# Mutating a nanobody against a BadM/Rrf2 regulator

The target is a BadM/Rrf2 family transcriptional regulator from Spirochaetia.

Target sequence: MKITSKGRYGLKIMLELSAPEARSRLLKSREIAENQNIPLKYLEQIINILKKRGLVISVRGAEGGYRIARDPQEITVFQILTALEGDLSILDKNSDLNEGYRALFWTDIDNRIKEMLDINLLDFLNQSRSIQDSLMYYI

Starting nanobody, numbered sequentially along the chain: QVQLVESGGGLVRTGGSLRLSCAASGSIIAKNIVKWYRQAPGLQREWIATIFSAGGTQYASSVEGRFTGSRENEETVYLYLNNLEPEDTAVYYCEVRNVTRDLSYWGQGTQVTVSS

Modelled complex:
Amino acid sequence: MKITSKGRYGLKIMLELSAPEARSRLLKSREIAENQNIPLKYLEQIINILKKRGLVISVRGAEGGYRIARDPQEITVFQILTALEGDLSILDKNSDLNEGYRALFWTDIDNRIKEMLDINLLDFLNQSRSIQDSLMYYI
Amino acid sequence: QVQLVESGGGLVRTGGSLRLSCAASGSIIAKNIVKWYRQAPGLQREWIATIFSAGGTQYASSVEGRFTGSRENEETVYLYLNNLEPEDTAVYYCEVRNVTRDLSYWGQGTQVTVSS
């Protein structure tokens, strides 16, 4: 399992598209790239993957842009990272499957990681904003 | 064919406590995440707690310190609601998540009403 800048930027893109202020309109690539400080060419590569995986919808035309494909409550961090990074499993299929107790150990850790990433975008966004608000209160 | 049943809701005064349960036959709870949500009239459904398959927990800031989740056995999870306030009035739902298959099982909800 490896989480690269592609996965990290993809999460930023999806969170911007999930925000209440973005839900009423289409966002253009340049706007997202500027807001999230992502190189435009790289953002377009990432968005194309997200679109192919059914996480983002594009609309053509001069008034076109991107929007989230489904309700943010239906999209998880795990789904986004899997779409961009591929298989997130830590299992070594050749070694772990053949080792009995060791296979149980690695399977358990693998499941715990997947469970921790099973956060939908609405809940993740609300937690992030709550943490930020709390920090500002104590500053 | 999987059926989740929430129970334990009711009417309670401010400062009171309730124990909600989320139960299902067939051991779908044993190996899966259980999440608790609540929905007050006119509001969006709010995540409030996660009980991981290994027994760890995570809480929303709105309920942390007052609510406690735990696994009772392979078929039942509890959510203890303490120090209840009128703002806690809602229908409470449990969701069982099979993360690998991306499947969700929901109960019908249980009403919690906190009177002043």

Every structure and binding outcome here comes from computation, not experiment.

## 1. S53T

Q: What does S53T do in the nanobody's CDR2 loop?

A: Computed binding goes down. S53 hydrogen-bonds to target E115 through both backbone and side chain. Threonine keeps the hydroxyl and adds a methyl, but the candidate has no reliable pose to explain the loss.

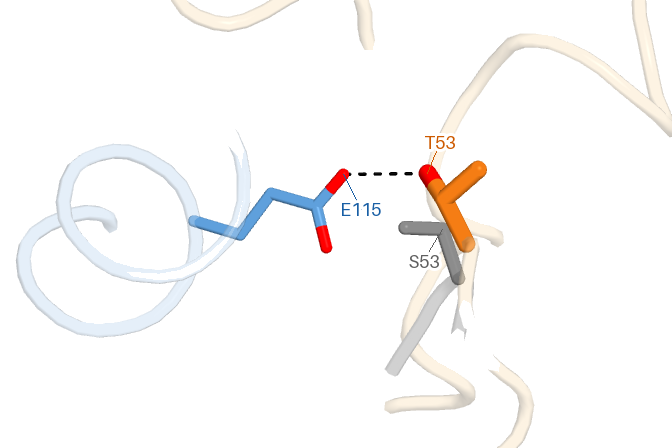
S53T beside target E115, with the old side chain gray, the new one orange and the target blue. Dashes in these pictures mark polar contacts in a single prediction; the discussion ignores those that don't recur across predictions.

## 2. S53E

Q: How does S53E fare at the same spot?

A: It is predicted to bind worse, and its placement is uncertain. Glutamate replaces the hydroxyl with a negative charge, which target E115 probably repels.

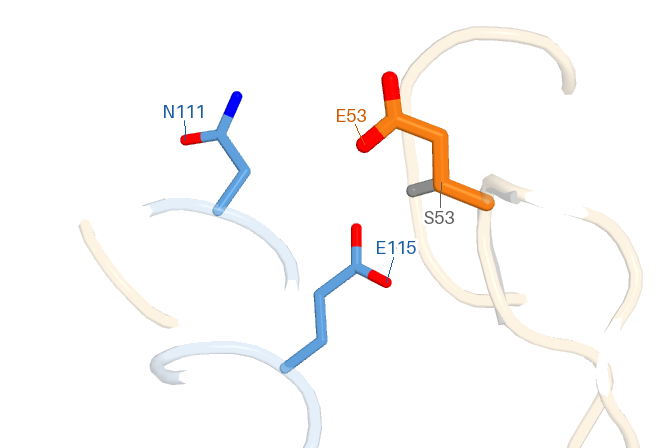
S53E laid onto the incumbent's pose, near target N111 and E115.

## 3. S53R, Q58H, D102H

Q: What if S53R and Q58H in CDR2 join D102H in CDR3?

A: The candidate comes out far behind in the prediction, with no dependable pose. In the incumbent, S53 and D102 hydrogen-bond to target E115 and Q79 respectively, while Q58 grazes target Q127. Arginine may be too bulky, but its effect is not isolated.

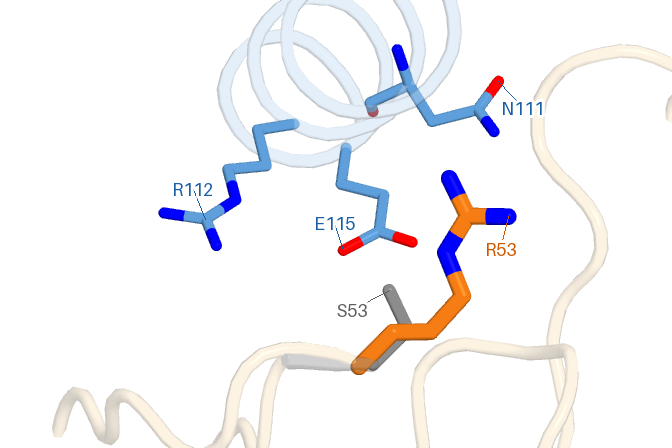
S53R overlaid on the incumbent's pose, with target N111, R112 and E115.

## 4. I33R

Q: What comes of adding a positive charge to CDR1 with I33R?

A: Computed binding drops sharply, and no convincing pose emerges. I33 rests against target E115. Arginine offers an opposite charge, but this spot seems to need compact, nonpolar packing.

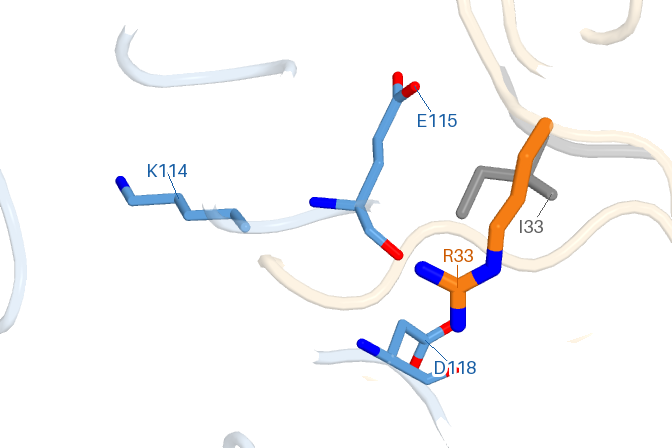
I33R on the incumbent's pose, beside target K114, E115 and D118.

## 5. I33R, F52Y, R97H

Q: How does I33R do alongside F52Y in CDR2 and R97H in CDR3?

A: The trio is predicted to bind far worse and cannot be placed reliably. Beyond changing I33, it alters the ring lying against target E115 and M116 and removes R97's salt bridge to target D118. Mostly neutral histidine is unlikely to replace that charge.

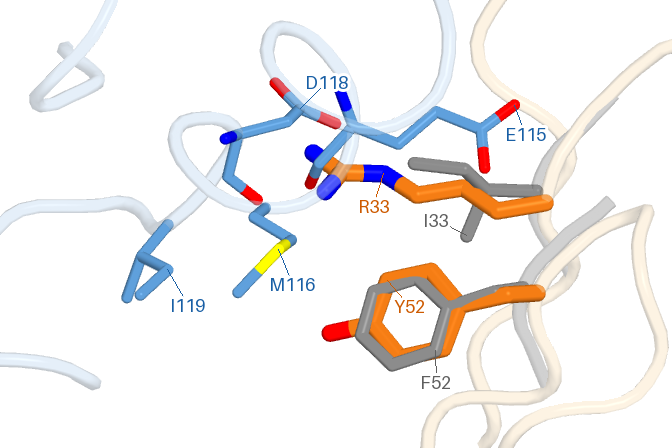
F52Y and I33R on the incumbent's pose, with target E115, M116, D118 and I119.

## 6. K35V

Q: What happens with K35V in CDR1?

A: It is predicted to diminish binding greatly, leaving the pose unresolved. K35 holds target D118 through a salt bridge and a hydrogen bond to its backbone. Valine's short, nonpolar side chain can supply neither.

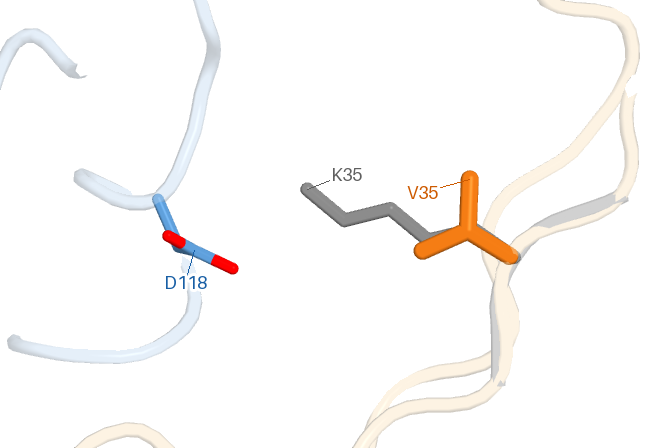
K35V laid onto the incumbent's pose, opposite target D118.

## 7. A54K

Q: Where does A54K in CDR2 leave the design?

A: Computed binding goes up, making this the new incumbent. A54 only brushes target R112, while lysine lightly touches target D108 as well. Attraction to that aspartate may help, though no salt bridge appears.

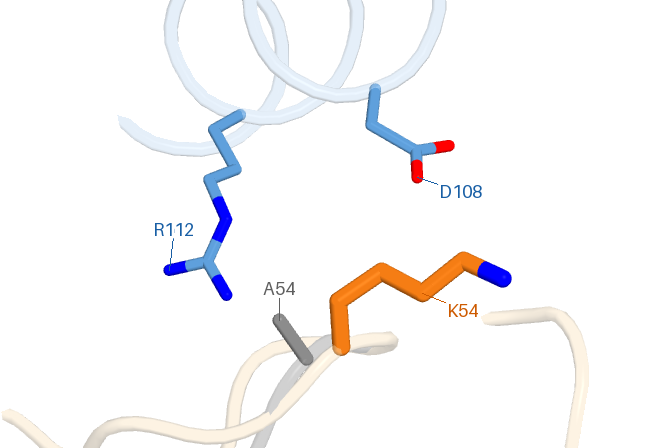
A54K with target D108 and R112.

## 8. Q58T

Q: What is the effect of Q58T, further along CDR2?

A: Computed binding holds about level, so the incumbent stays. Glutamine skims target Q127, and the shorter threonine makes no lasting contact, suggesting that this touch matters little.

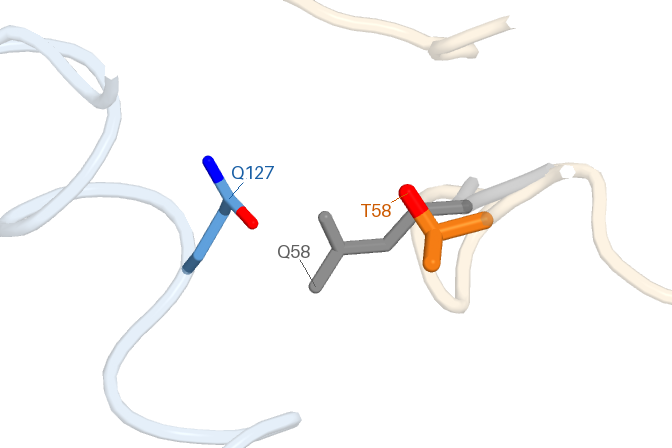
Q58T with target Q127.

## 9. I33F, F52W, S53W

Q: How do the larger aromatics of I33F, F52W and S53W perform?

A: They come out far behind in the prediction. All three original residues meet target E115, so enlarging them together plausibly crowds it, though there is no trustworthy pose to check.

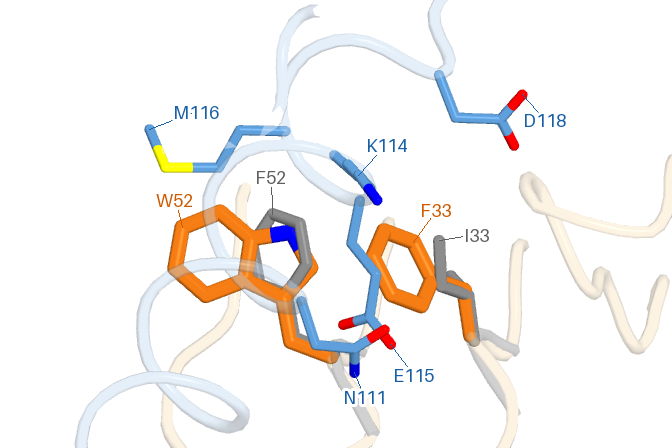
F52W and I33F on the incumbent's pose, near target K114, E115, M116 and D118.

## 10. S53A, R97A, V99Y

Q: What about S53A with the CDR3 mutations R97A and V99Y?

A: Computed binding falls steeply, without a clear pose. The alanines remove a side-chain hydrogen bond to target E115 and a salt bridge to target D118. Tyrosine adds bulk where V99 nestles against target K114, E115 and D118. Any of these could contribute.

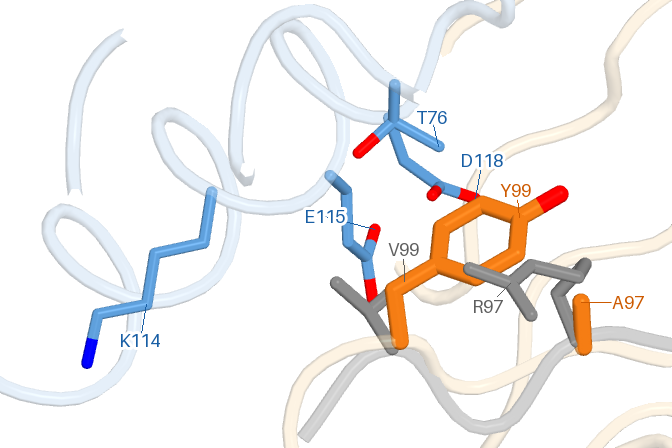
V99Y and R97A on the incumbent's pose, with target T76, K114, E115 and D118.

## 11. I33S, K35H, F52K

Q: What follows from I33S, K35H and F52K, across CDR1 and CDR2?

A: This candidate is predicted to bind much worse, and its position is uncertain. Two hydrophobic side chains against target E115 turn polar, and target D118 loses its lysine partner. Packing and charge pairing probably both suffer.

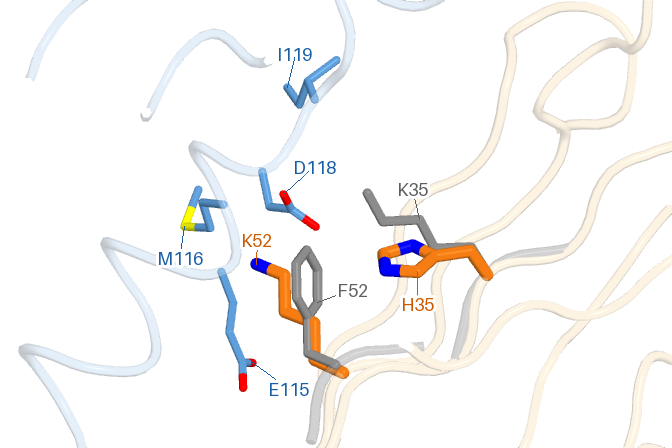
F52K and K35H on the incumbent's pose, with target E115, M116, D118 and I119.

## 12. V99A

Q: What does V99A do by itself in CDR3?

A: It is predicted to diminish binding severely, and no reliable pose results. Alanine lacks valine's two branching methyls and is probably too short to pack as well against target K114, E115 and D118.

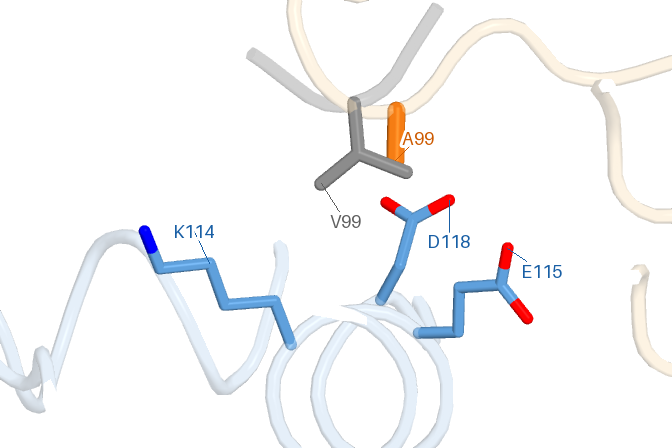
V99A with target K114, E115 and D118.

## 13. I33V, S53D, Q58L

Q: How does the combination of I33V, S53D and Q58L compare?

A: It lands far behind in the prediction, with no settled pose. Valine trims the side chain resting on target E115, aspartate brings a like charge beside that glutamate, and leucine replaces the glutamine grazing target Q127. Repulsion would fit the S53E result, but the mutations cannot be separated.

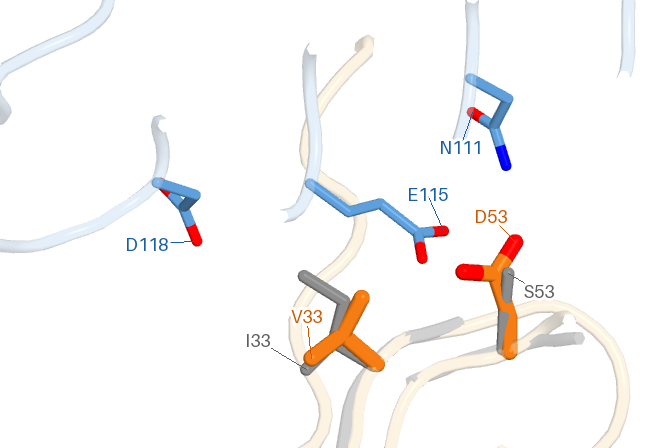
S53D and I33V on the incumbent's pose, near target N111, E115 and D118.

## 14. T57A, V99R, D102N

Q: What happens when T57A in CDR2 accompanies V99R and D102N in CDR3?

A: Together they are predicted to boost binding, and all three join A54K in the incumbent. R99 keeps the packing against target K114, E115 and D118, presumably using its long hydrocarbon stem, and adds a hydrogen bond to target N111. F52 also gains contact with target R112.

Meanwhile, N102 only brushes target Q79, losing the hydrogen bond, and position 57 has no steady contact before or after. R99 is a plausible contributor, but it is not tested alone.

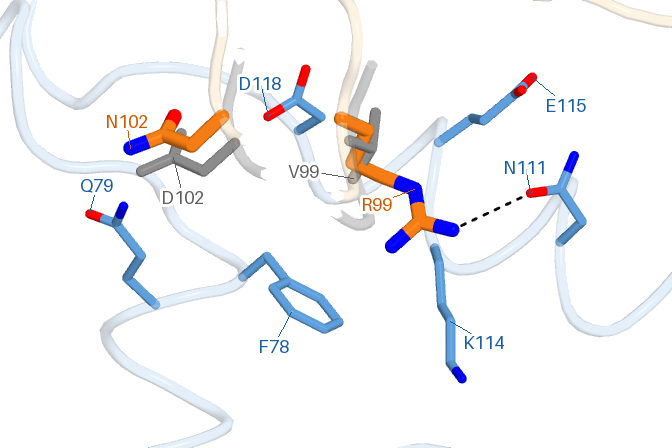
V99R and D102N with target F78, Q79, N111, K114, E115 and D118.

## 15. F52Y, G55I, R99A

Q: How do F52Y and G55I in CDR2 fare with R99A?

A: Computed binding goes far down, and the nanobody adopts a different pose. Y52 gains hydrogen bonds to target N111 and E115, but its ring leaves target M116. G55's backbone hydrogen bond to target R112 gives way to a faint touch between I55 and target Y101.

A99 sits against target F78, K114 and D118, without arginine's bond to target N111. The new contacts apparently fail to make up for the old arrangement.

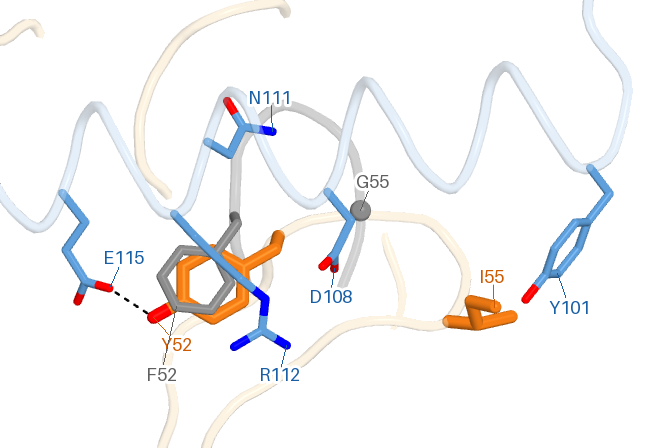
F52Y and G55I, with the incumbent laid onto the new pose, near target Y101, D108, N111, R112 and E115.

## 16. A30S, S53T, R99V

Q: What results from combining A30S in CDR1 with S53T and the reversal R99V?

A: The candidate comes out ahead in the prediction and becomes the incumbent. T53 keeps both hydrogen bonds to target E115 and now packs against it too. Positions 53 and 99 both lose hydrogen bonds to target N111, and V99 rests only on target D118. Position 30 has no steady contact either way.

These contacts do not clearly explain the gain. S53T alone lowers computed binding in the starting design, so its effect may depend on the surrounding sequence.

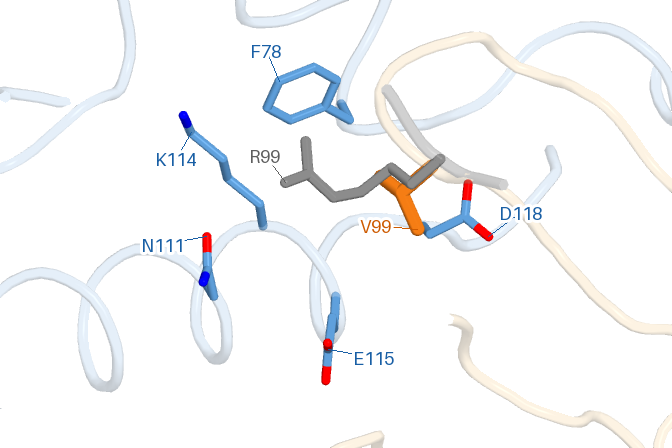
R99V with target F78, N111, K114, E115 and D118.

## What this target wants from a binder

Candidate 16 is the overall best, carrying A30S, S53T, A54K, T57A and D102N. It is predicted to bind far better than the start, with moderate confidence in the modelled interface.

Final sequence: QVQLVESGGGLVRTGGSLRLSCAASGSIISKNIVKWYRQAPGLQREWIATIFTKGGAQYASSVEGRFTGSRENEETVYLYLNNLEPEDTAVYYCEVRNVTRNLSYWGQGTQVTVSS

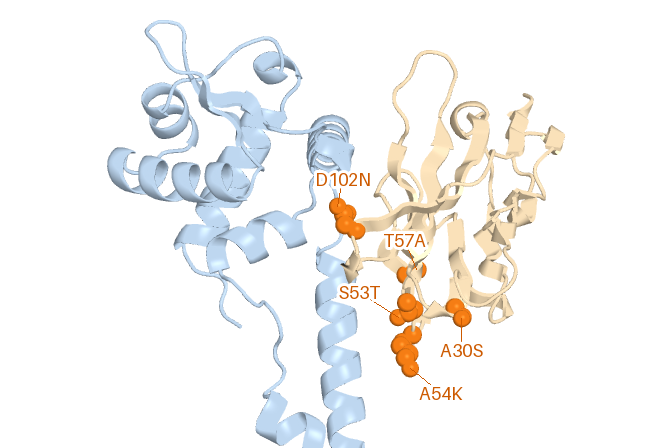
The final complex, with the target pale blue, the nanobody pale orange and side chains that differ from the start as orange spheres.

The predictions favor a binder organized around two acidic target residues. Target D118 pairs with positive side chains at binder positions 35 and 97. Target E115 takes a compact hydrophobic residue at binder position 33, phenylalanine at 52 and a small hydroxyl-bearing residue at 53.

Binder position 99 needs enough side chain to pack, with valine and arginine both appearing in improved candidates, and lysine is favored over alanine at 54. G55's backbone bonds to target R112. Framework residues Y37 and W47 meet target D123, though neither is tested by mutation.

The predictions argue against arginine at 33, valine at 35, an acid at 53 and alanine at 99. They also disfavor combinations that crowd target E115 or strip target D118 of its charged partners.